# Side-chain swaps in a nanobody against succinate dehydrogenase

The target is succinate dehydrogenase from Rhodobacterales, possibly a single domain of it.

Target sequence: MLRALAIGLTAVSLSGCVTDGIVQDTSREAAKRVVTPIVVDKFPGGNTEAYSNCIIDNATTDEIFSLAKAAVTGVDQSTVNTVVTISTRGDTLKCFLKAELGSVTG

Starting nanobody, numbered sequentially along the chain: QVQLVESGGGLVQAGGSLTLSCVASGRAFHFLPIGWFRQAPGKEREFVAAIHRLLGKTNYADSVKGRFTISRDDAKNTVYLQMNSLKPEETAVYYCAAFATGDDDYDEDIVDYWGQGTQVTVSS

Here is the predicted structure of the unmutated complex.
């Protein structure tokens, strides 16, 4: 008896592409949860949401995964150093500056 | 909105000392490197010194190393330039500057904010 179980299910082809996309999106969300408290500490009184977004947007893929891992393993000095490294990039600083200048009315 | 206000300029004799202050208003003080440029009469503005709060890093032009010291007081939102052993050729308008760079490439073209400048005159 032949069964139509050889459909192979689209799950096989979907799991590769969808899993990679989901892992990356989940990693950014986890990385942002790690970054946000560090931004509060390093930039008291600053625009925390915008600065956190700037940091996430200017992090490398490896940095995103490192920060996301800290959501599970705990924040340490290496985590803080990673956030400082990203925060001191020229593109991140320009992103912060744009956040401070975002209102046309001033 | 960022304002930079310099003070401490004046007349000093060669070999003397002077401290410049730059008070920064606005939230950019939290993250931008802040530094000093100077412009002698008939010359282009040139880099003097910069300090980066998060890195704890200072940079100096070769011509001022060992004589000038940049520092900051975060409680006062102020950056200081201590200038020792001043030479007559250091007569210039000194500008406070804030700029978005992660590197030691301090060109005036990358400056996002300028102060109005303070005159330093070093007499022979």
């Amino acid at each position: 008896m032949l069964r139509a179980l050889a459909i192979g299910l689209t799950a096989v082809s979907l799991s590769g592409c969808v899993t990679d996309g989901i892992v990356q999106d989940t990693s950014r969300e986890a990385a942002k949860r790690v970054v946000t408290p560090i931004v509060v500490d390093k930039f008291p009184g600053g625009n925390t949401e915008a600065y956190s977004n700037c940091i996430i947007d200017n992090a490398t893929t490896d940095e995103i995964f490192s920060l996301a891992k800290a959501a599970v393993t705990g924040v340490d000095q290496s985590t803080v150093n990673t956030v400082v490294t990203i925060s001191t990039r020229g593109d991140t600083l320009k992103c912060f500056l744009k956040a401070e200048l975002g209102s046309v009315t001033g | 909105q960022v304002q930079l206000v310099e003070s401490g300029g004046g007349l000093v004799q060669a070999g003397g000392s002077l401290t410049l202050s730059c008070v920064a208003s606005g939230r950019a003080f939290h993250f931008l490197p802040i530094g000093w440029f100077r412009q002698a009469p008939g010359k282009e503005r040139e880099f003097v010194a910069a300090i980066h709060r998060l890195l704890g890093k200072t940079n100096y032009a070769d011509s001022v190393k060992g004589r000038f010291t940049i520092s900051r007081d975060d409680a006062k939102n102020t950056v200081y330039l201590q200038m020792n052993s001043l030479k007559p050729e250091e007569t210039a308008v000194y500008y406070c500057a804030a700029f978005a760079t992660g590197d030691d490439d301090y060109d005036e073209d990358i400056v996002d904010y300028w102060g109005q400048g303070t005159q330093v005159t070093v007499s022979s």

All structures and outcomes here are computed predictions, and none has been checked by experiment.

## H to L at position 30

What happens when H30, in the binder's CDR1, becomes L?

The candidate is superior by the score and becomes the parent, the design that further swaps build on. H30 only grazes the target's loop residues F43 and P44. L30 also touches lightly, but its reach extends to G45, G46 and Y51. A nonpolar side chain probably suits this largely nonpolar patch better than a polar ring.

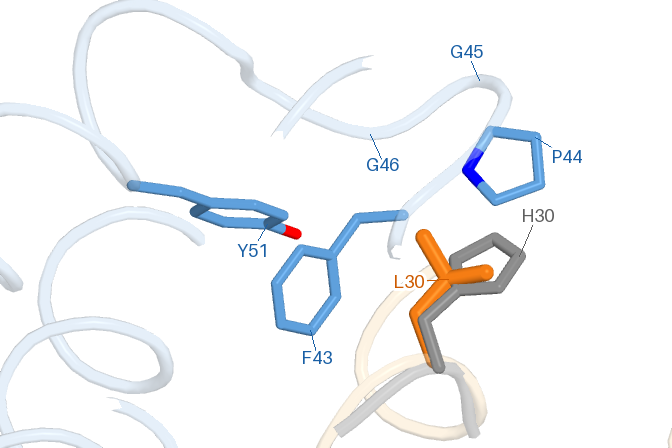
H to L at position 30, with the old side chain gray, the new one orange, and target residues F43, P44, G45, G46 and Y51 blue. These views use one predicted model apiece and draw its polar contacts as dashes; the text counts only contacts that most of the models share.

## L to Q at position 32

How does the design fare with Q in place of L32 in CDR1?

It is far inferior by the score, and the parent stays. L32 has only slight contact with the target's L97, yet with Q the complex cannot be modelled reliably. So little contact hardly explains the loss; L32 may help hold CDR1 in shape.

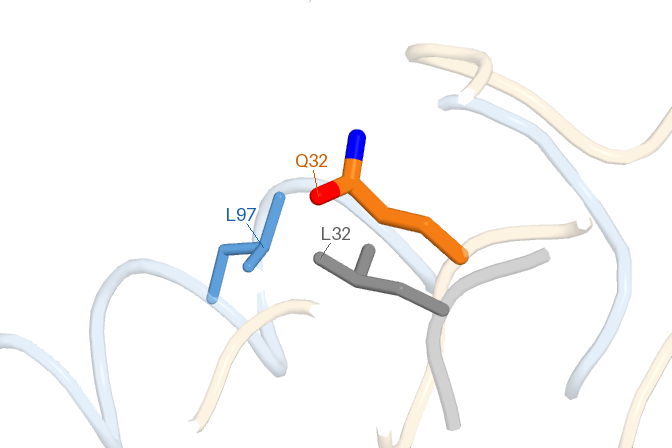
L to Q at position 32, shown with target L97.

## R to W at position 27

What does W do in place of R27 in CDR1?

This candidate is far inferior to the parent by the score. R27 lies against the target's G46 and E100, forming a salt bridge with the latter. W has no positive charge to offer, and no dependable binding arrangement is predicted. The lost charge pair is a likely cause, though the bulky ring may also contribute.

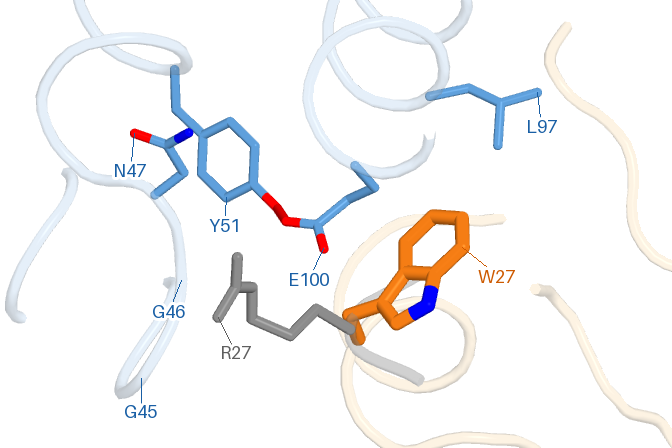
R to W at position 27, with target G45, G46, N47, Y51, L97 and E100.

## L to V at position 30

And if the binder's L30 is shortened to V?

By the score, the result is far inferior, so L stays. L30 brushes the target's F43, P44, G45, G46 and Y51, while V30 keeps only a faint contact with F43. V is shorter and branches right beside the backbone, at the beta carbon, which may fit this spot poorly.

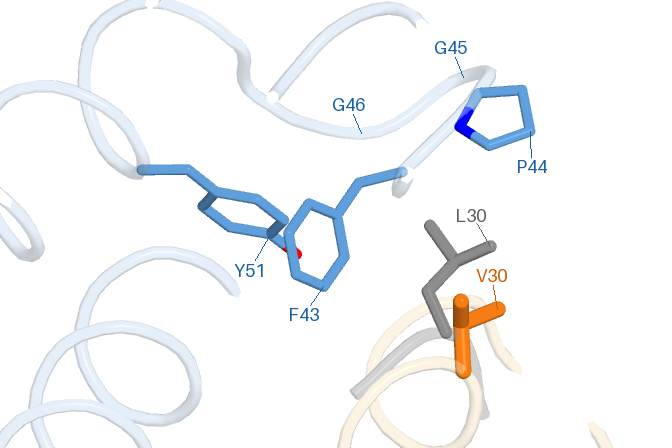
L to V at position 30, beside target F43, P44, G45, G46 and Y51.

## T to S at position 101

What follows when T101 in CDR3 becomes S?

The candidate is superior by the score, and S101 is carried forward. Both side chains skim the target's T88, G90 and L93, so the contacts do not explain the gain. S keeps the hydroxyl and drops a methyl group, which might let CDR3 settle more easily.

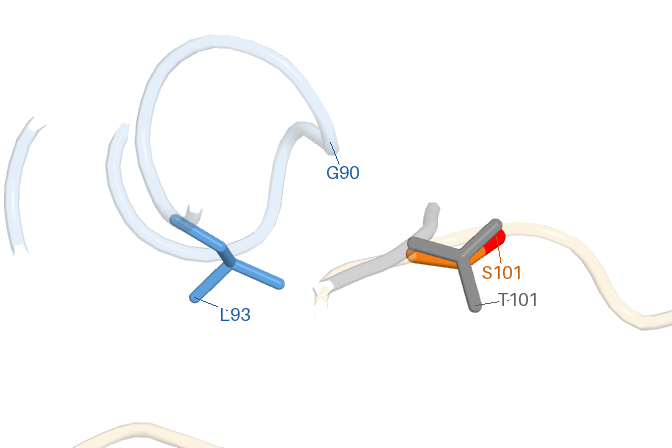
T to S at position 101, with target G90 and L93.

## H to Q at position 52

How does Q compare with H at position 52 in CDR2?

Q is superior by the score and joins the parent. H52 has no consistent contact with the target, whereas Q52 rests against T88. The binder's L55 also gains contact with target V84. A flexible, uncharged polar side chain seems to suit the partly polar T88 and may seat CDR2 more closely on that helix.

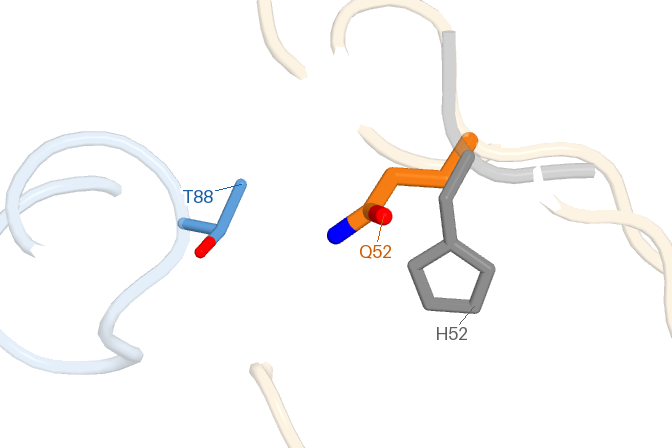
Close-up of H to Q at position 52 and target T88.

## Y to M at position 113

What is the effect of replacing Y113 in CDR3 with M?

The swap leaves the design far inferior by the score and is dropped. Y113 sits against the target's L97, but with M the placement of the binder becomes uncertain. Since M is also hydrophobic, the broad, rigid ring may be what counts here.

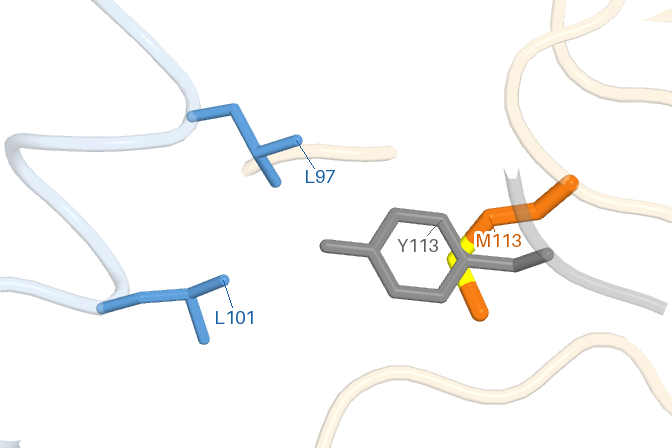
Y to M at position 113, near target L97 and L101.

## F to W at position 31

What comes of enlarging F31 in CDR1 to W?

The candidate is inferior by the score, and the parent keeps F. F31 nestles among the target's F43, Y51, L93, F96, L97 and E100. W31 adds a hydrogen bond to Y51 but loses its packing against L93 and E100. The larger ring apparently fits this mostly hydrophobic pocket less well, and the new bond does not compensate.

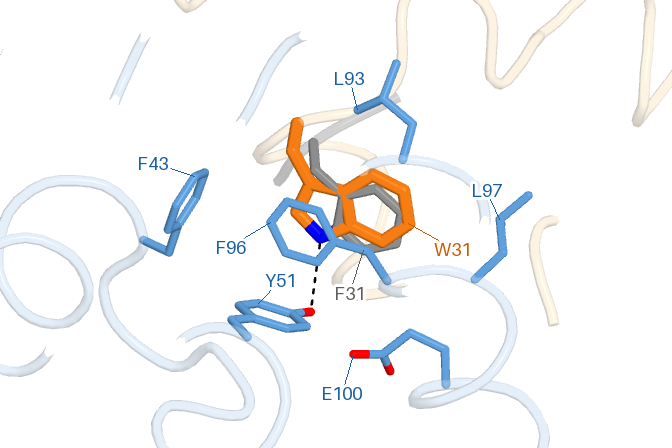
F to W at position 31, among target F43, Y51, L93, F96, L97 and E100.

## D to Y at position 105

What happens if D105 in CDR3 gives way to Y?

The two designs are about level by the score, so the parent stands. Neither side chain makes lasting contact with the target, which probably explains why such different chemistry matters so little. Elsewhere, the binder's R27 gains a hydrogen bond to the backbone of target G45, without evident benefit.

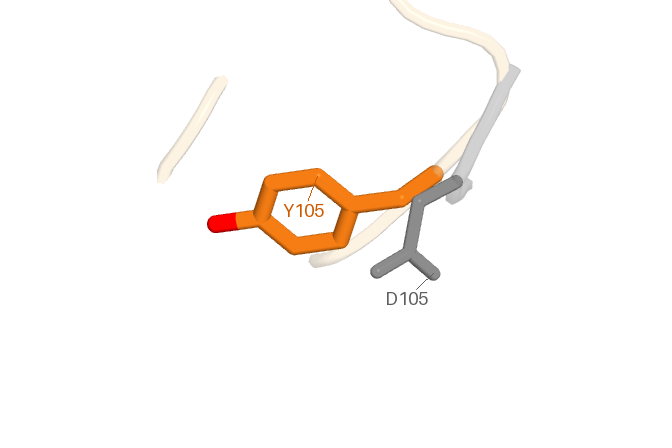
D to Y at position 105, with no target residue close enough to be drawn.

## A to T at position 28

How does T fare in place of A28 in CDR1?

It is roughly equal by the score and is not kept. A28 just reaches the target's L97, while T28 leans on E100. The binder's R27 and F31 already engage E100, so another contact there may add little.

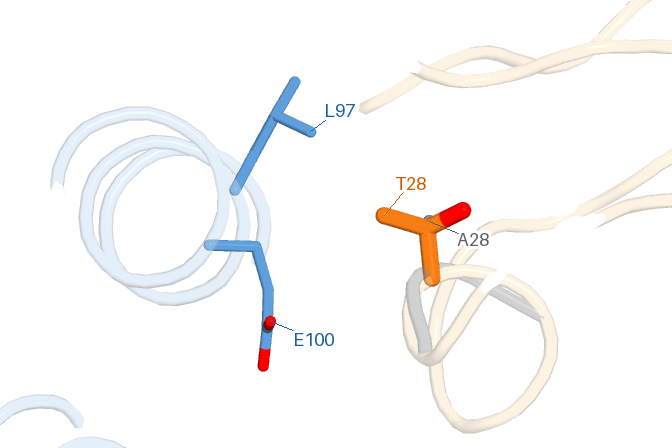
A to T at position 28, with target L97 and E100.

## L to P at position 55

What changes when L55 in CDR2 becomes P?

By the score, the candidate is on a par with the parent, which stays. L55 lies against the target's V84 and T88, and P55 keeps only V84. The binder's R27 again picks up a hydrogen bond to the target's G45 backbone. The contact between position 55 and T88 appears dispensable.

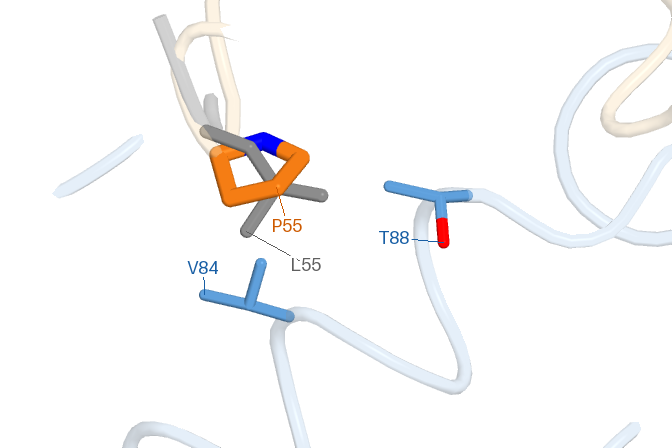
L to P at position 55, beside target V84 and T88.

## L to R at position 55

What about R in place of the same L55?

This too is about even by the score, and L remains. R55 gives up target T88, keeps V84, and forms hydrogen bonds to T85 and the backbone of N81. These bonds may only repay the cost of shedding water. L, P and R all touch V84 and fare alike, suggesting a tolerant position.

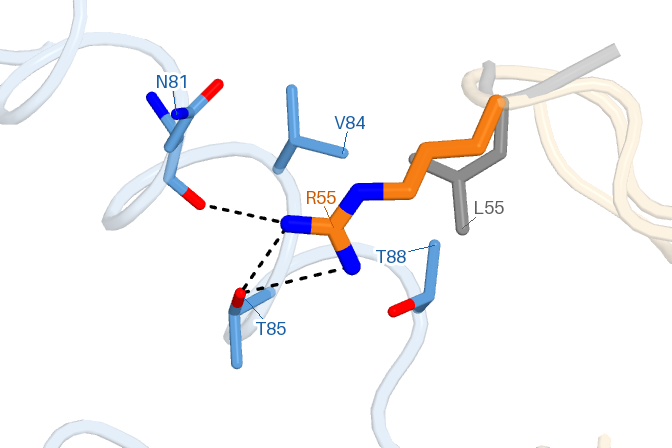
L to R at position 55, with target N81, V84, T85 and T88.

## P to V at position 33

How does the design respond to V in place of P33 in CDR1?

It comes out far inferior by the score, so P is retained. P33 presses against the target's L93, and with V the modelling finds no trustworthy placement. Both are small and nonpolar, so the loss may come from removing the ring that restrains the backbone near F31.

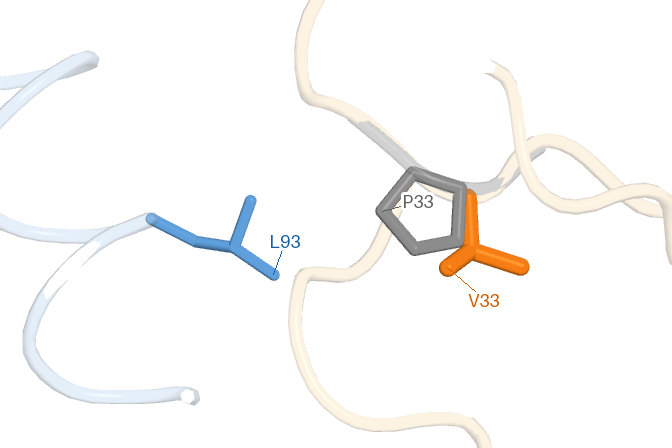
P to V at position 33, with the variant laid onto the earlier design's pose beside target L93.

## L to F at position 30

What does an aromatic F do in place of the binder's L30?

The candidate is inferior by the score and is set aside. In the current parent, L30 sits firmly against the target's F43, which F30 only grazes. The binder's R27 gains a hydrogen bond to the target's G45 backbone, and its L32 closes on target L97, but these do not make up the difference. As with H, a flat ring seems to fit less well than L.

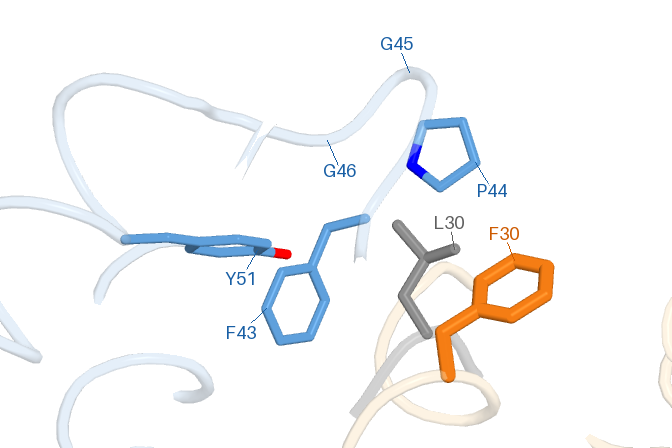
L to F at position 30, with target F43, P44, G45, G46 and Y51.

## L to I at position 54

What happens when L54 in CDR2 becomes its isomer I?

The design is inferior by the score, and L54 stays. L54 fits against the target's K42, F43 and T88. I54 keeps F43 and picks up V84 but loses K42 and T88. With size and hydrophobicity nearly unchanged, the position of the branch is the likely cause.

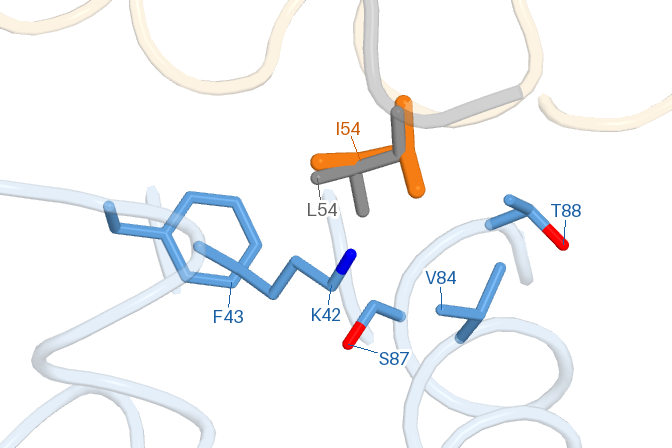
L to I at position 54, among target K42, F43, V84, S87 and T88.

## L to I at position 30

How does the same swap play out at position 30 in CDR1?

By the score, it is far inferior, and the parent is unchanged. L30 and I30 both rest on the target's F43, so the contacts offer no explanation. However, I and V, the two largest losses here, both branch at the beta carbon, which may strain CDR1.

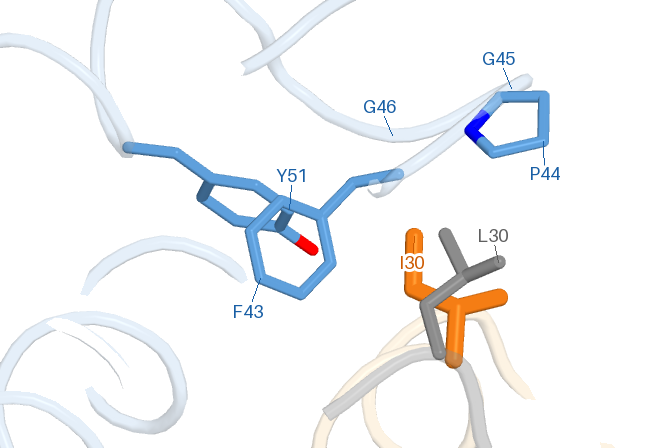
L to I at position 30, near target F43, P44, G45, G46 and Y51.

## G to S at position 102

What results from changing G102 in CDR3 to S?

The candidate about matches the parent by the score and is not adopted. G102 lightly touches the target's T88, G90 and L93. S102 instead lies against R89 and forms a hydrogen bond to the G90 backbone. There is apparently room for a small polar side chain, but no clear reward.

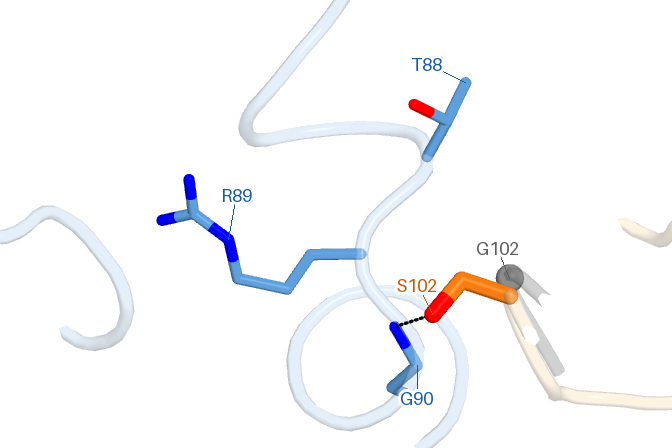
G to S at position 102, with target T88, R89 and G90.

## The best design

The best design carries H to L at position 30, H to Q at position 52 and T to S at position 101. It is far superior to the start by the score, and its interface is predicted with confidence.

Its sequence: QVQLVESGGGLVQAGGSLTLSCVASGRAFLFLPIGWFRQAPGKEREFVAAIQRLLGKTNYADSVKGRFTISRDDAKNTVYLQMNSLKPEETAVYYCAAFASGDDDYDEDIVDYWGQGTQVTVSS

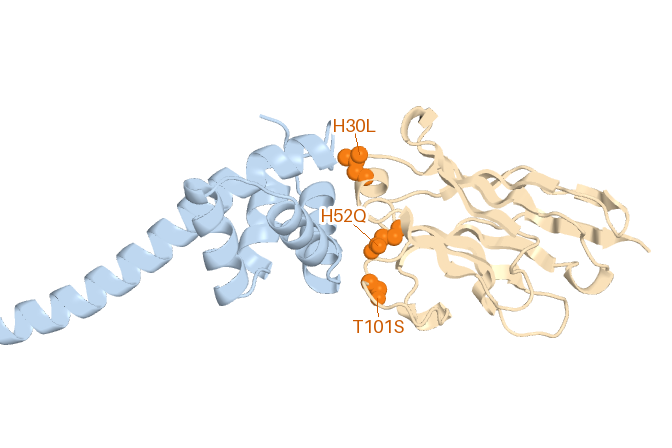
The whole final complex, with the target pale blue, the binder pale orange and side chains that differ from the start as orange spheres.

## What does this target want from a binder?

The predictions favor a hydrophobic center in CDR1. The binder's F31 fills the pocket around target F43, Y51, L93, F96 and L97, with L30 on F43, P33 on L93, and L32 possibly supporting the loop. Beside them, a positively charged R27 pairs with target E100.

In CDR2, they favor a flexible, polar Q52 against target T88 and L54 against K42, F43 and T88. In CDR3, they favor a small S101 and an aromatic Y113 on target L97. The binder's R53 bonds to the target's K42 backbone and its A100 contacts L93 and K94, though neither is varied here.

The predictions argue against beta branching at binder positions 30 and 54, rings at 30, a larger ring at 31, a polar Q at 32, and giving up R27, P33 or Y113. Positions 28, 55, 102 and 105 tolerate the swaps tried, but extra hydrogen bonds alone bring no predicted gain in binding.